Designing a minibinder against Immunity protein 50

A phenylalanine on one strand of Immunity protein 50, from Bacillaceae, offers a binder an aromatic ring to lean on, with hydrophobic and charged side chains around it. The binder here has 69 residues and meets this surface with two helices and the loop between them.

Target sequence: MWNDYFSDDKFISMIYSNVPPLKNLRIEKIEISREGDRITIGFDLPMFPDKPPKKWLEKGYSTAFIEIDFFDIKEVNIQSNESSYRGDIEINKDNEADIFTVRIIGTVKTSIKAGVGIIQSVKGY

Starting binder: SAREAFEKEFKEFKELSKELIKRHPKQNRAIESFAKFQVRRLIKKYPNEEYAKQLYKFLAELIEKLKKR

The predicted pose of the binder on its target:
């Protein structure tokens, strides 16, 4: 599953018995930051965790939101002619080149190549 | 406490840095960019001269380790 490419996927693996595929997602943001040569993708996971943190249940949260940071951007293309972002996200790692490849297919079309990917945050709301 | 929270996040940052080095043999620049970002984030989140000194020391050691591989 896509989370296996990340060195910091422990929390996501704990809150889901089966980490869901990244299909038909509400995509909140794609941010390009010059500081740290970084791109952040923020999106809702397709289903609420089956093993959520206790605090999420106490607060009545119904959605898991994730932000993934990519560092040392080798390539980026973003195309959209719509005001609402929804789509599939494909995250792979090229074993020989040691590069993350990210594609978004939907109302926003995106391709990213980066050296390292980090799961920056996982939050409920 | 702020000290306990900083020590936990700094330990996690150090551990993640070691794992990135292990898993990404060709990505020195990317690991350095991540580490610089984390140092700046932690300095802002936990403003303290001693913490900043520790973070910059670790960053310098990390960069030197990356140069040697």
């Amino acid at each position: 599953m896509w989370n296996d490419y990340f060195s910091d996927d422990k929390f996501i693996s704990m809150i889901y018995s089966n980490v869901p595929p990244l299909k038909n997602l509400r995509i909140e943001k794609i941010e390009i930051s010059r500081e740290g040569d970084r791109i952040t993708i923020g999106f809702d996971l397709p289903m609420f965790p089956d093993k959520p943190p206790k605090k999420w249940l106490e607060k009545g949260y119904s959605t898991a939101f994730i932000e993934i940071d990519f560092f040392d951007i080798k390539e980026v293309n973003i195309q959209s002619n719509e005001s609402s972002y929804r789509g599939d996200i494909e995250i792979n790692k090229d074993n020989e080149a040691d590069i993350f490849t990210v594609r978004i297919i939907g109302t926003v079309k995106t391709s990213i190549k980066a050296g390292v990917g980090i799961i920056q945050s996982v939050k409920g709301y | 406490s702020a000290r306990e929270a900083f020590e936990k996040e700094f330990k996690e940052f150090k551990e993640l840095s070691k794992e990135l080095i292990k898993r990404h043999p060709k990505q020195n620049r990317a690991i350095e960019s991540f580490a610089k970002f984390q140092v700046r984030r932690l300095i802002k989140k936990y403003p303290n001269e001693e913490y900043a000194k520790q973070l910059y020391k670790f960053l310098a050691e990390l960069i030197e380790k990356l140069k040697k591989r």

All structures and outcomes below are computed predictions, untested by experiment.

That ring is the target's Phe71, initially covered by Ser33, Phe34 and Phe37 of the binder's second helix. The first helix lies against the target's Ser7, Val116 and Ile118, and the loop reaches the target's Asp98. Mutations are always in the binder, and each variant is compared with the parent, the best design so far.

1. R23N, ending the first helix, and H24N, in the loop, are together predicted to boost binding. Arg23 hydrogen-bonded to the target's backbone at Asp4 and Phe6, whereas Asn23 bonds to Ser7 and, through its own backbone, to Lys93. Asn24 gives up histidine's bond to the target's Asp98 for one to Lys93, and still touches Val116. Short amides appear to suit this polar edge, though the two effects cannot be separated. Both carry forward.

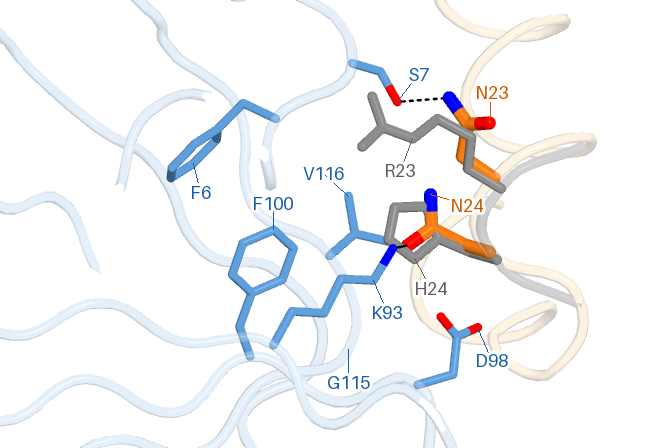
R23N and H24N near the target's Ser7, Lys93 and Asp98, with old side chains gray, new ones orange and target residues blue. Each close-up shows one of several predicted models, with close polar atoms joined by dashes; the text goes by what most predictions agree on, which may be fewer bonds.

2. N24L in the loop and A30G in the second helix bring a large predicted loss. The binder shifts position, and Leu24, whose side chain cannot hydrogen-bond, leaves the target's Lys93 and Val116 for Ile118. Gly30 lacks the methyl group that rested against the target's Asp72, Gly115 and Val116. Either change could loosen the fit.

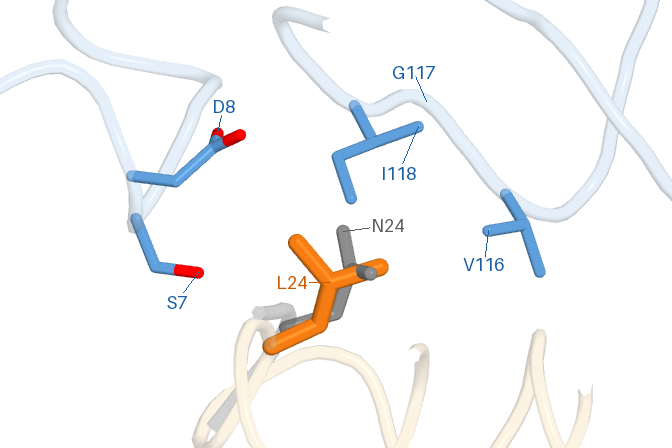
N24L near the target's Val116 and Ile118, with the old binder laid onto the new pose.

3. Combining K26R in the loop with F37K in the second helix is predicted to diminish binding sharply. The binder no longer has a reliable placement. Lys26 held the target's Glu96 and Asp98 through bonds involving backbone atoms, while Phe37 covered Glu35, Arg38 and Phe71. Replacing that ring with a positive charge beside the target's Arg38 is a plausible cause.

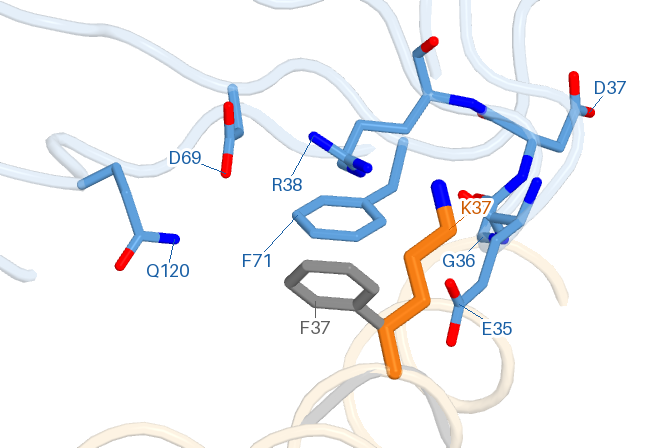
F37K laid onto the parent's pose, near the target's Glu35, Arg38 and Phe71.

4. P25N in the loop, with R29Q and F37E in the second helix, gives a large predicted loss. The docking becomes uncertain. Pro25 only grazed the target but may stiffen the loop, and Gln29 lacks the charge for arginine's salt bridge to the target's Asp72. Glu37 might complement the target's Arg38, yet offers Phe71 little hydrophobic surface.

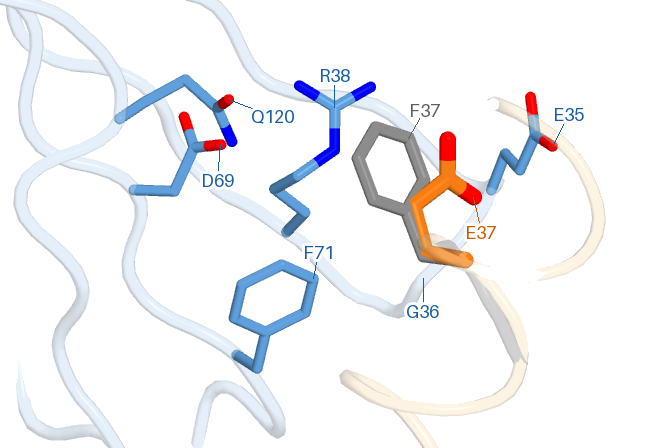
F37E laid onto the parent's pose, near the target's Arg38 and Phe71.

5. For F34M, in the second helix, the result is a predicted gain. Methionine touches the same target residues as phenylalanine, Phe71 and Ile118, so the contacts alone do not explain it. A flexible chain may fit between them more comfortably than a rigid ring. The binder's Gln27 also picks up the target's Val116, while Leu20 lets go of it. Met34 joins the parent.

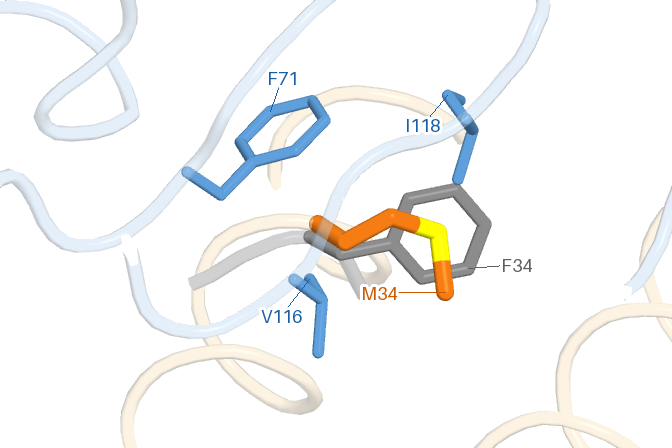
F34M beside the target's Phe71, Val116 and Ile118.

6. R40K, farther along that helix, leaves predicted binding essentially unchanged. Lysine keeps the salt bridge to the target's Glu35 without arginine's additional packing, suggesting that either positive side chain serves. The parent keeps Arg40.

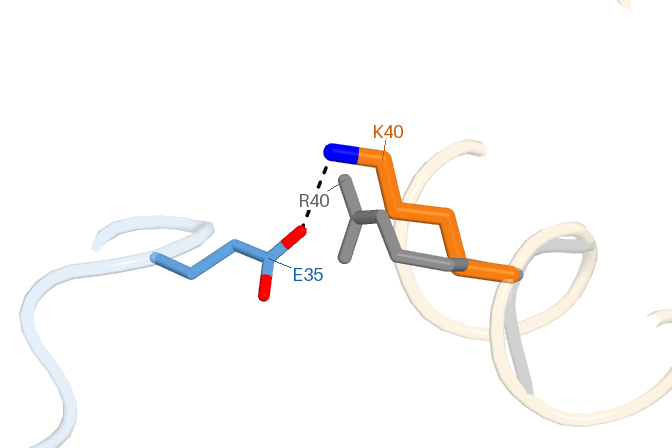
R40K beside the target's Glu35.

7. S33P and R40Q, both in the second helix, are predicted to diminish binding greatly. No dependable arrangement of the complex emerges. Ser33 lay against the target's Phe71, and proline, lacking a backbone NH, may distort the helix there. Neutral Gln40 also cannot form the salt bridge to the target's Glu35.

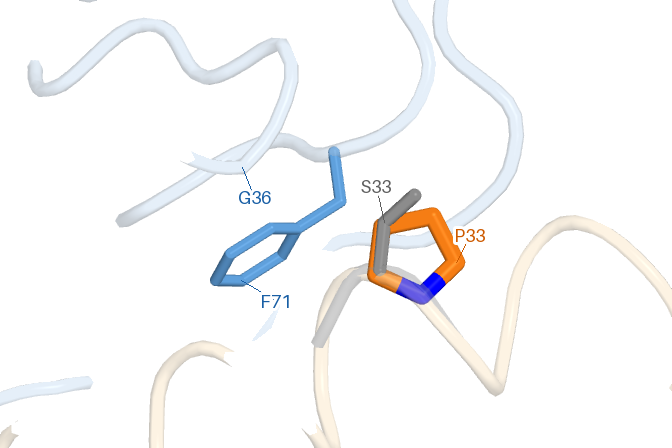
S33P laid onto the parent's pose, near the target's Gly36 and Phe71.

8. The loop mutation Q27R produces a large predicted loss. Arginine keeps glutamine's hydrogen bonds to the target's backbone at Ala97 and Asp98, but brings a positive charge close to Lys74. The binder's Asn23, Asn24 and Lys26 each lose a contact as well. Repulsion and extra length probably unsettle the loop.

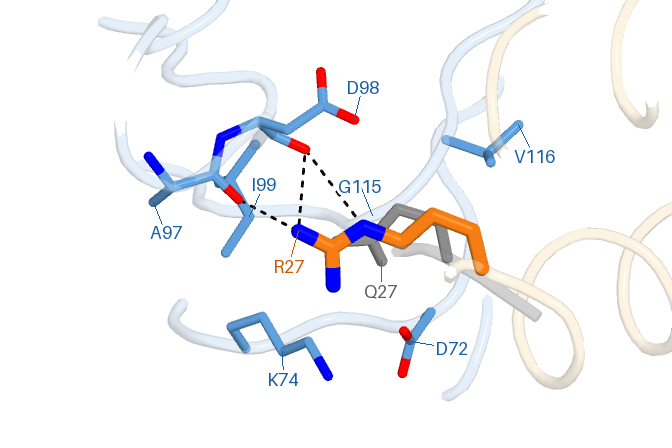
Q27R among the target's Lys74, Ala97, Asp98 and Val116.

9. A30V, in the second helix, is predicted to diminish binding severely. Alanine fitted against the target's Asp72, Gly115 and Val116, and with valine the binder cannot be placed with any certainty. The space seems too tight for a branched side chain.

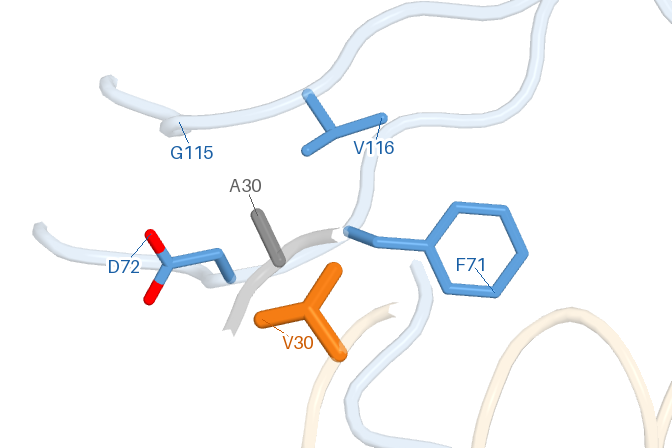
A30V near the target's Asp72, Gly115 and Val116.

10. A large predicted loss follows N24L in the loop with R29N and F37I in the second helix. The binder's position is unresolved. The mutations remove the groups that bonded to the target's Lys93, paired with Asp72, and lay across Arg38 and Phe71. Isoleucine is hydrophobic but may replace a flat ring poorly, although no single mutation can be blamed.

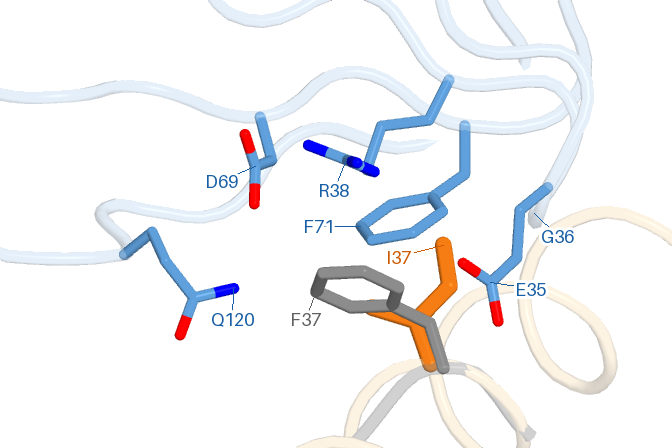
F37I laid onto the parent's pose, near the target's Arg38 and Phe71.

11. L20A in the first helix, P25F in the loop and S33M in the second helix are predicted to diminish binding steeply. No clear docking results. Leu20 and Pro25 made only glancing contact, so they may matter more to the binder's own shape. Methionine could also crowd the target's Phe71, where the small Ser33 sat.

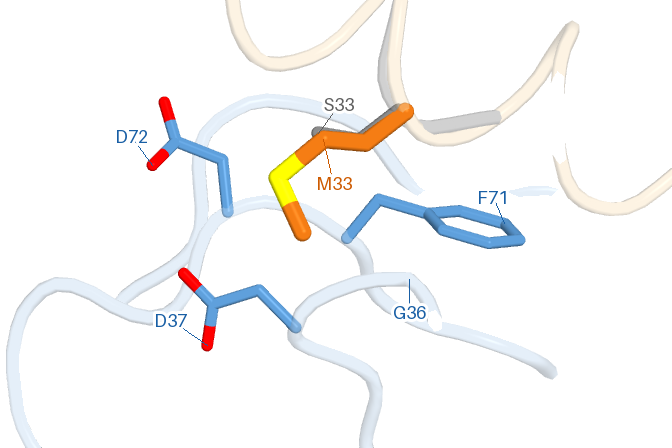
S33M laid onto the parent's pose, near the target's Gly36, Phe71 and Asp72.

12. With L20N, P25R and A30H, spanning the same three segments, the predicted loss is large. The complex is again poorly defined. Histidine is much bulkier than the alanine that met the target's Asp72, Gly115 and Val116, so crowding is likely, as with valine. The other two mutations may contribute.

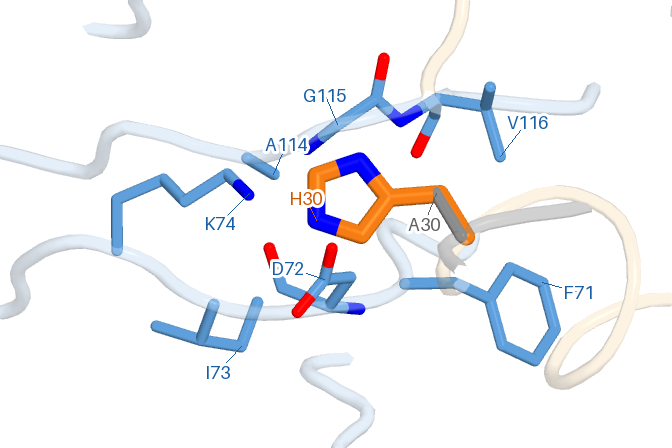
A30H laid onto the parent's pose, near the target's Asp72, Gly115 and Val116.

13. Two loop mutations, P25K and Q27K, are predicted to diminish binding strongly. Lys25 finds no lasting partner. Lys27 gains a salt bridge to the target's Asp98, but approaches the like-charged Lys93 and loses glutamine's contact with Val116. The same three neighboring contacts vanish as with Q27R, suggesting that a long, positive side chain disturbs this loop even when it finds an acidic partner.

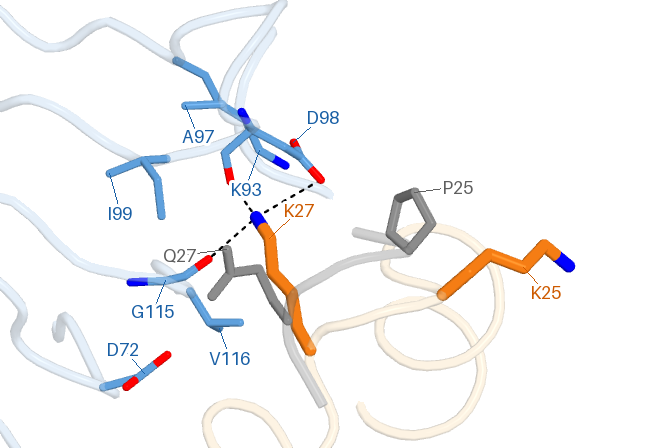
P25K and Q27K near the target's Lys93, Asp98 and Gly115.

14. L20F, in the first helix, yields a large predicted loss. Leucine only brushed the target, whereas the ring presses on its Ser7, Val116 and Ile118. Meanwhile the binder's Met34 loses Ile118, so the added bulk may displace more useful packing.

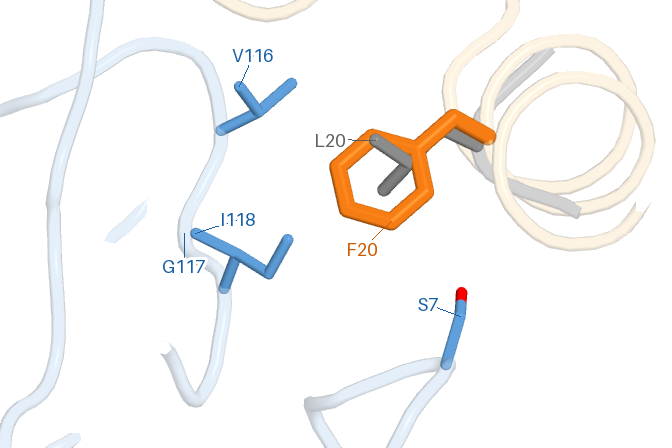
L20F beside the target's Ser7, Val116 and Ile118.

15. Q27N in the loop, with M34H and Q38L in the second helix, is predicted to diminish binding substantially. The shorter Asn27 still bonds to the target's backbone but no longer reaches Val116. His34 puts a polar ring against the target's hydrophobic Phe71 and Ile118, and Leu38 loses glutamine's faint contact with Ile118 and Gln120. The cost may be shared.

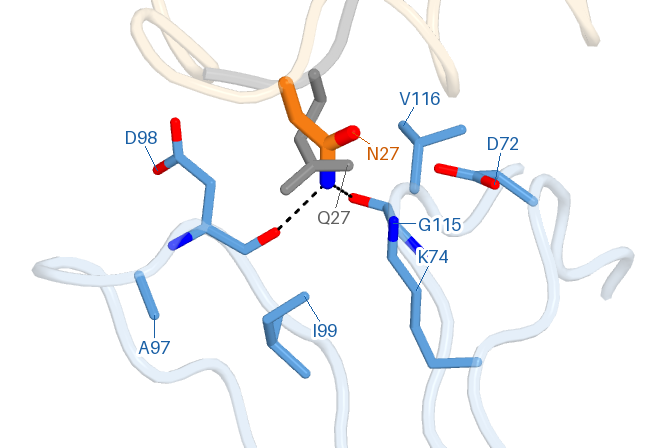
Q27N near the target's Asp98, Gly115 and Val116.

16. E19A in the first helix, with F37Y and R41L in the second, is predicted to boost binding. Tyr37 preserves the ring against the target's Arg38 and Phe71, also touches Glu35, and adds a hydrogen bond to Arg38. Position 19 stays peripheral, and Leu41 gives up arginine's bond to the target's Gln120. Tyrosine is the likeliest contributor, but it is not tested alone. All three enter the parent.

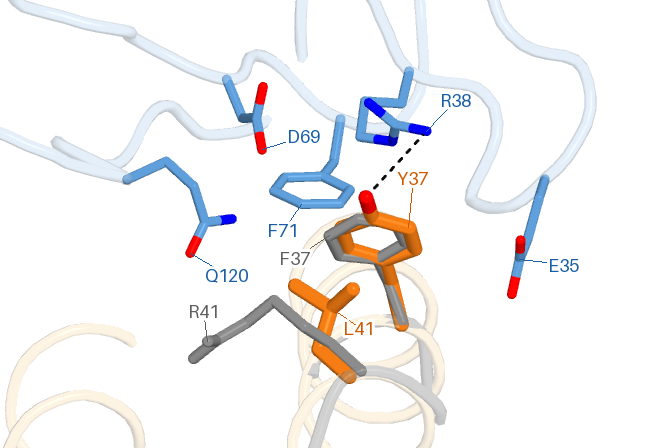
F37Y and R41L near the target's Glu35, Arg38, Phe71 and Gln120.

17. L20F, now made in this parent, gives a predicted loss. Leucine packed only on the target's Ile118, while phenylalanine also covers Ser7, Val116 and Gly117. Once more the binder's Met34 loses Ile118, supporting the idea that the two side chains compete for room.

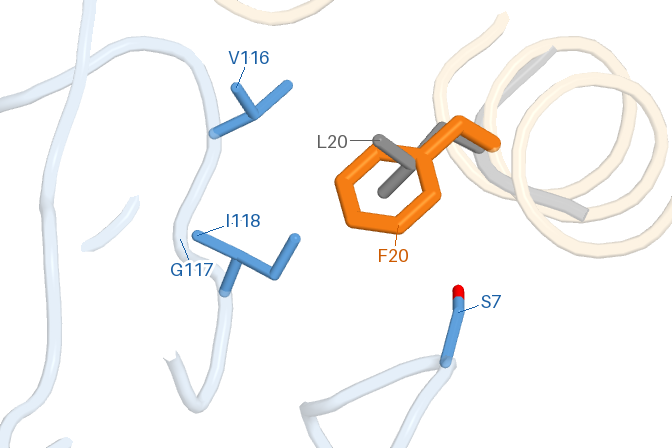
L20F against the target's Ser7, Val116, Gly117 and Ile118.

18. M34L and L41H, both in the second helix, are predicted to diminish binding considerably. Leu34 retains the target's Phe71 and Ile118 and adds Val116, while His41 loses leucine's light touch on Gln120. The binder's Tyr37 also loses its hydrogen bond to the target's Arg38. Branched leucine may shift the helix, though His41 could also be responsible.

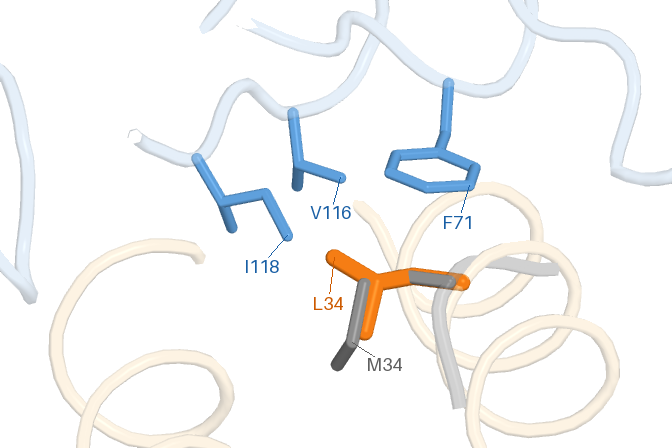
M34L beside the target's Phe71, Val116 and Ile118.

The best design is variant 16, which carries E19A, R23N, H24N, F34M, F37Y and R41L. It shows a large predicted gain over the start, with a confidently modelled interface.

Final binder: SAREAFEKEFKEFKELSKALIKNNPKQNRAIESMAKYQVRLLIKKYPNEEYAKQLYKFLAELIEKLKKR

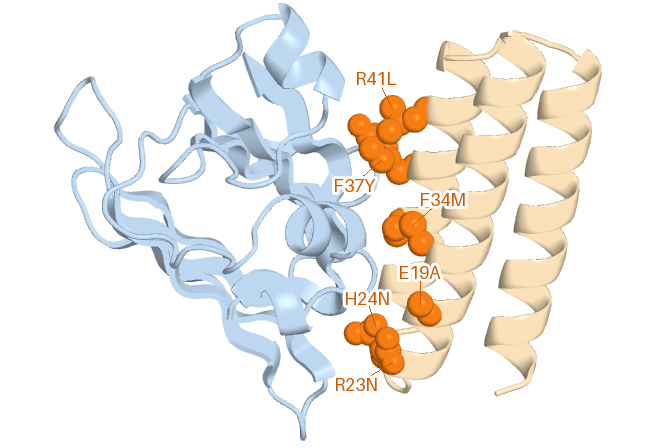
The final complex, with the target pale blue, the binder pale orange and side chains that differ from the start as orange spheres.

Against this target, the predictions favor a close hydrophobic fit bordered by hydrogen bonds. At the center, they favor flexible methionine at binder position 34 against the target's Phe71 and Ile118, leucine at 20 beside Ile118, and small alanine at 30 against Asp72, Gly115 and Val116. An aromatic ring at 37 covers the target's Phe71 and Arg38, with tyrosine adding a hydrogen bond.

Around the loop, they favor neutral amides: asparagines at binder positions 23 and 24 for the target's Ser7 and Lys93, and glutamine at 27 for the backbone of Asp98. Either arginine or lysine at 40 pairs with the target's Glu35. The binder's Pro25, Lys26, Arg29 and Ser33 are reasonable to keep, though they change only alongside other mutations.

The predictions argue against extra bulk at 20 or 30 and a positive charge at 27, and less directly against proline at 33 or losing the ring at 37. A larger side chain that touches more of the target can still diminish predicted binding, apparently by disturbing its neighbors.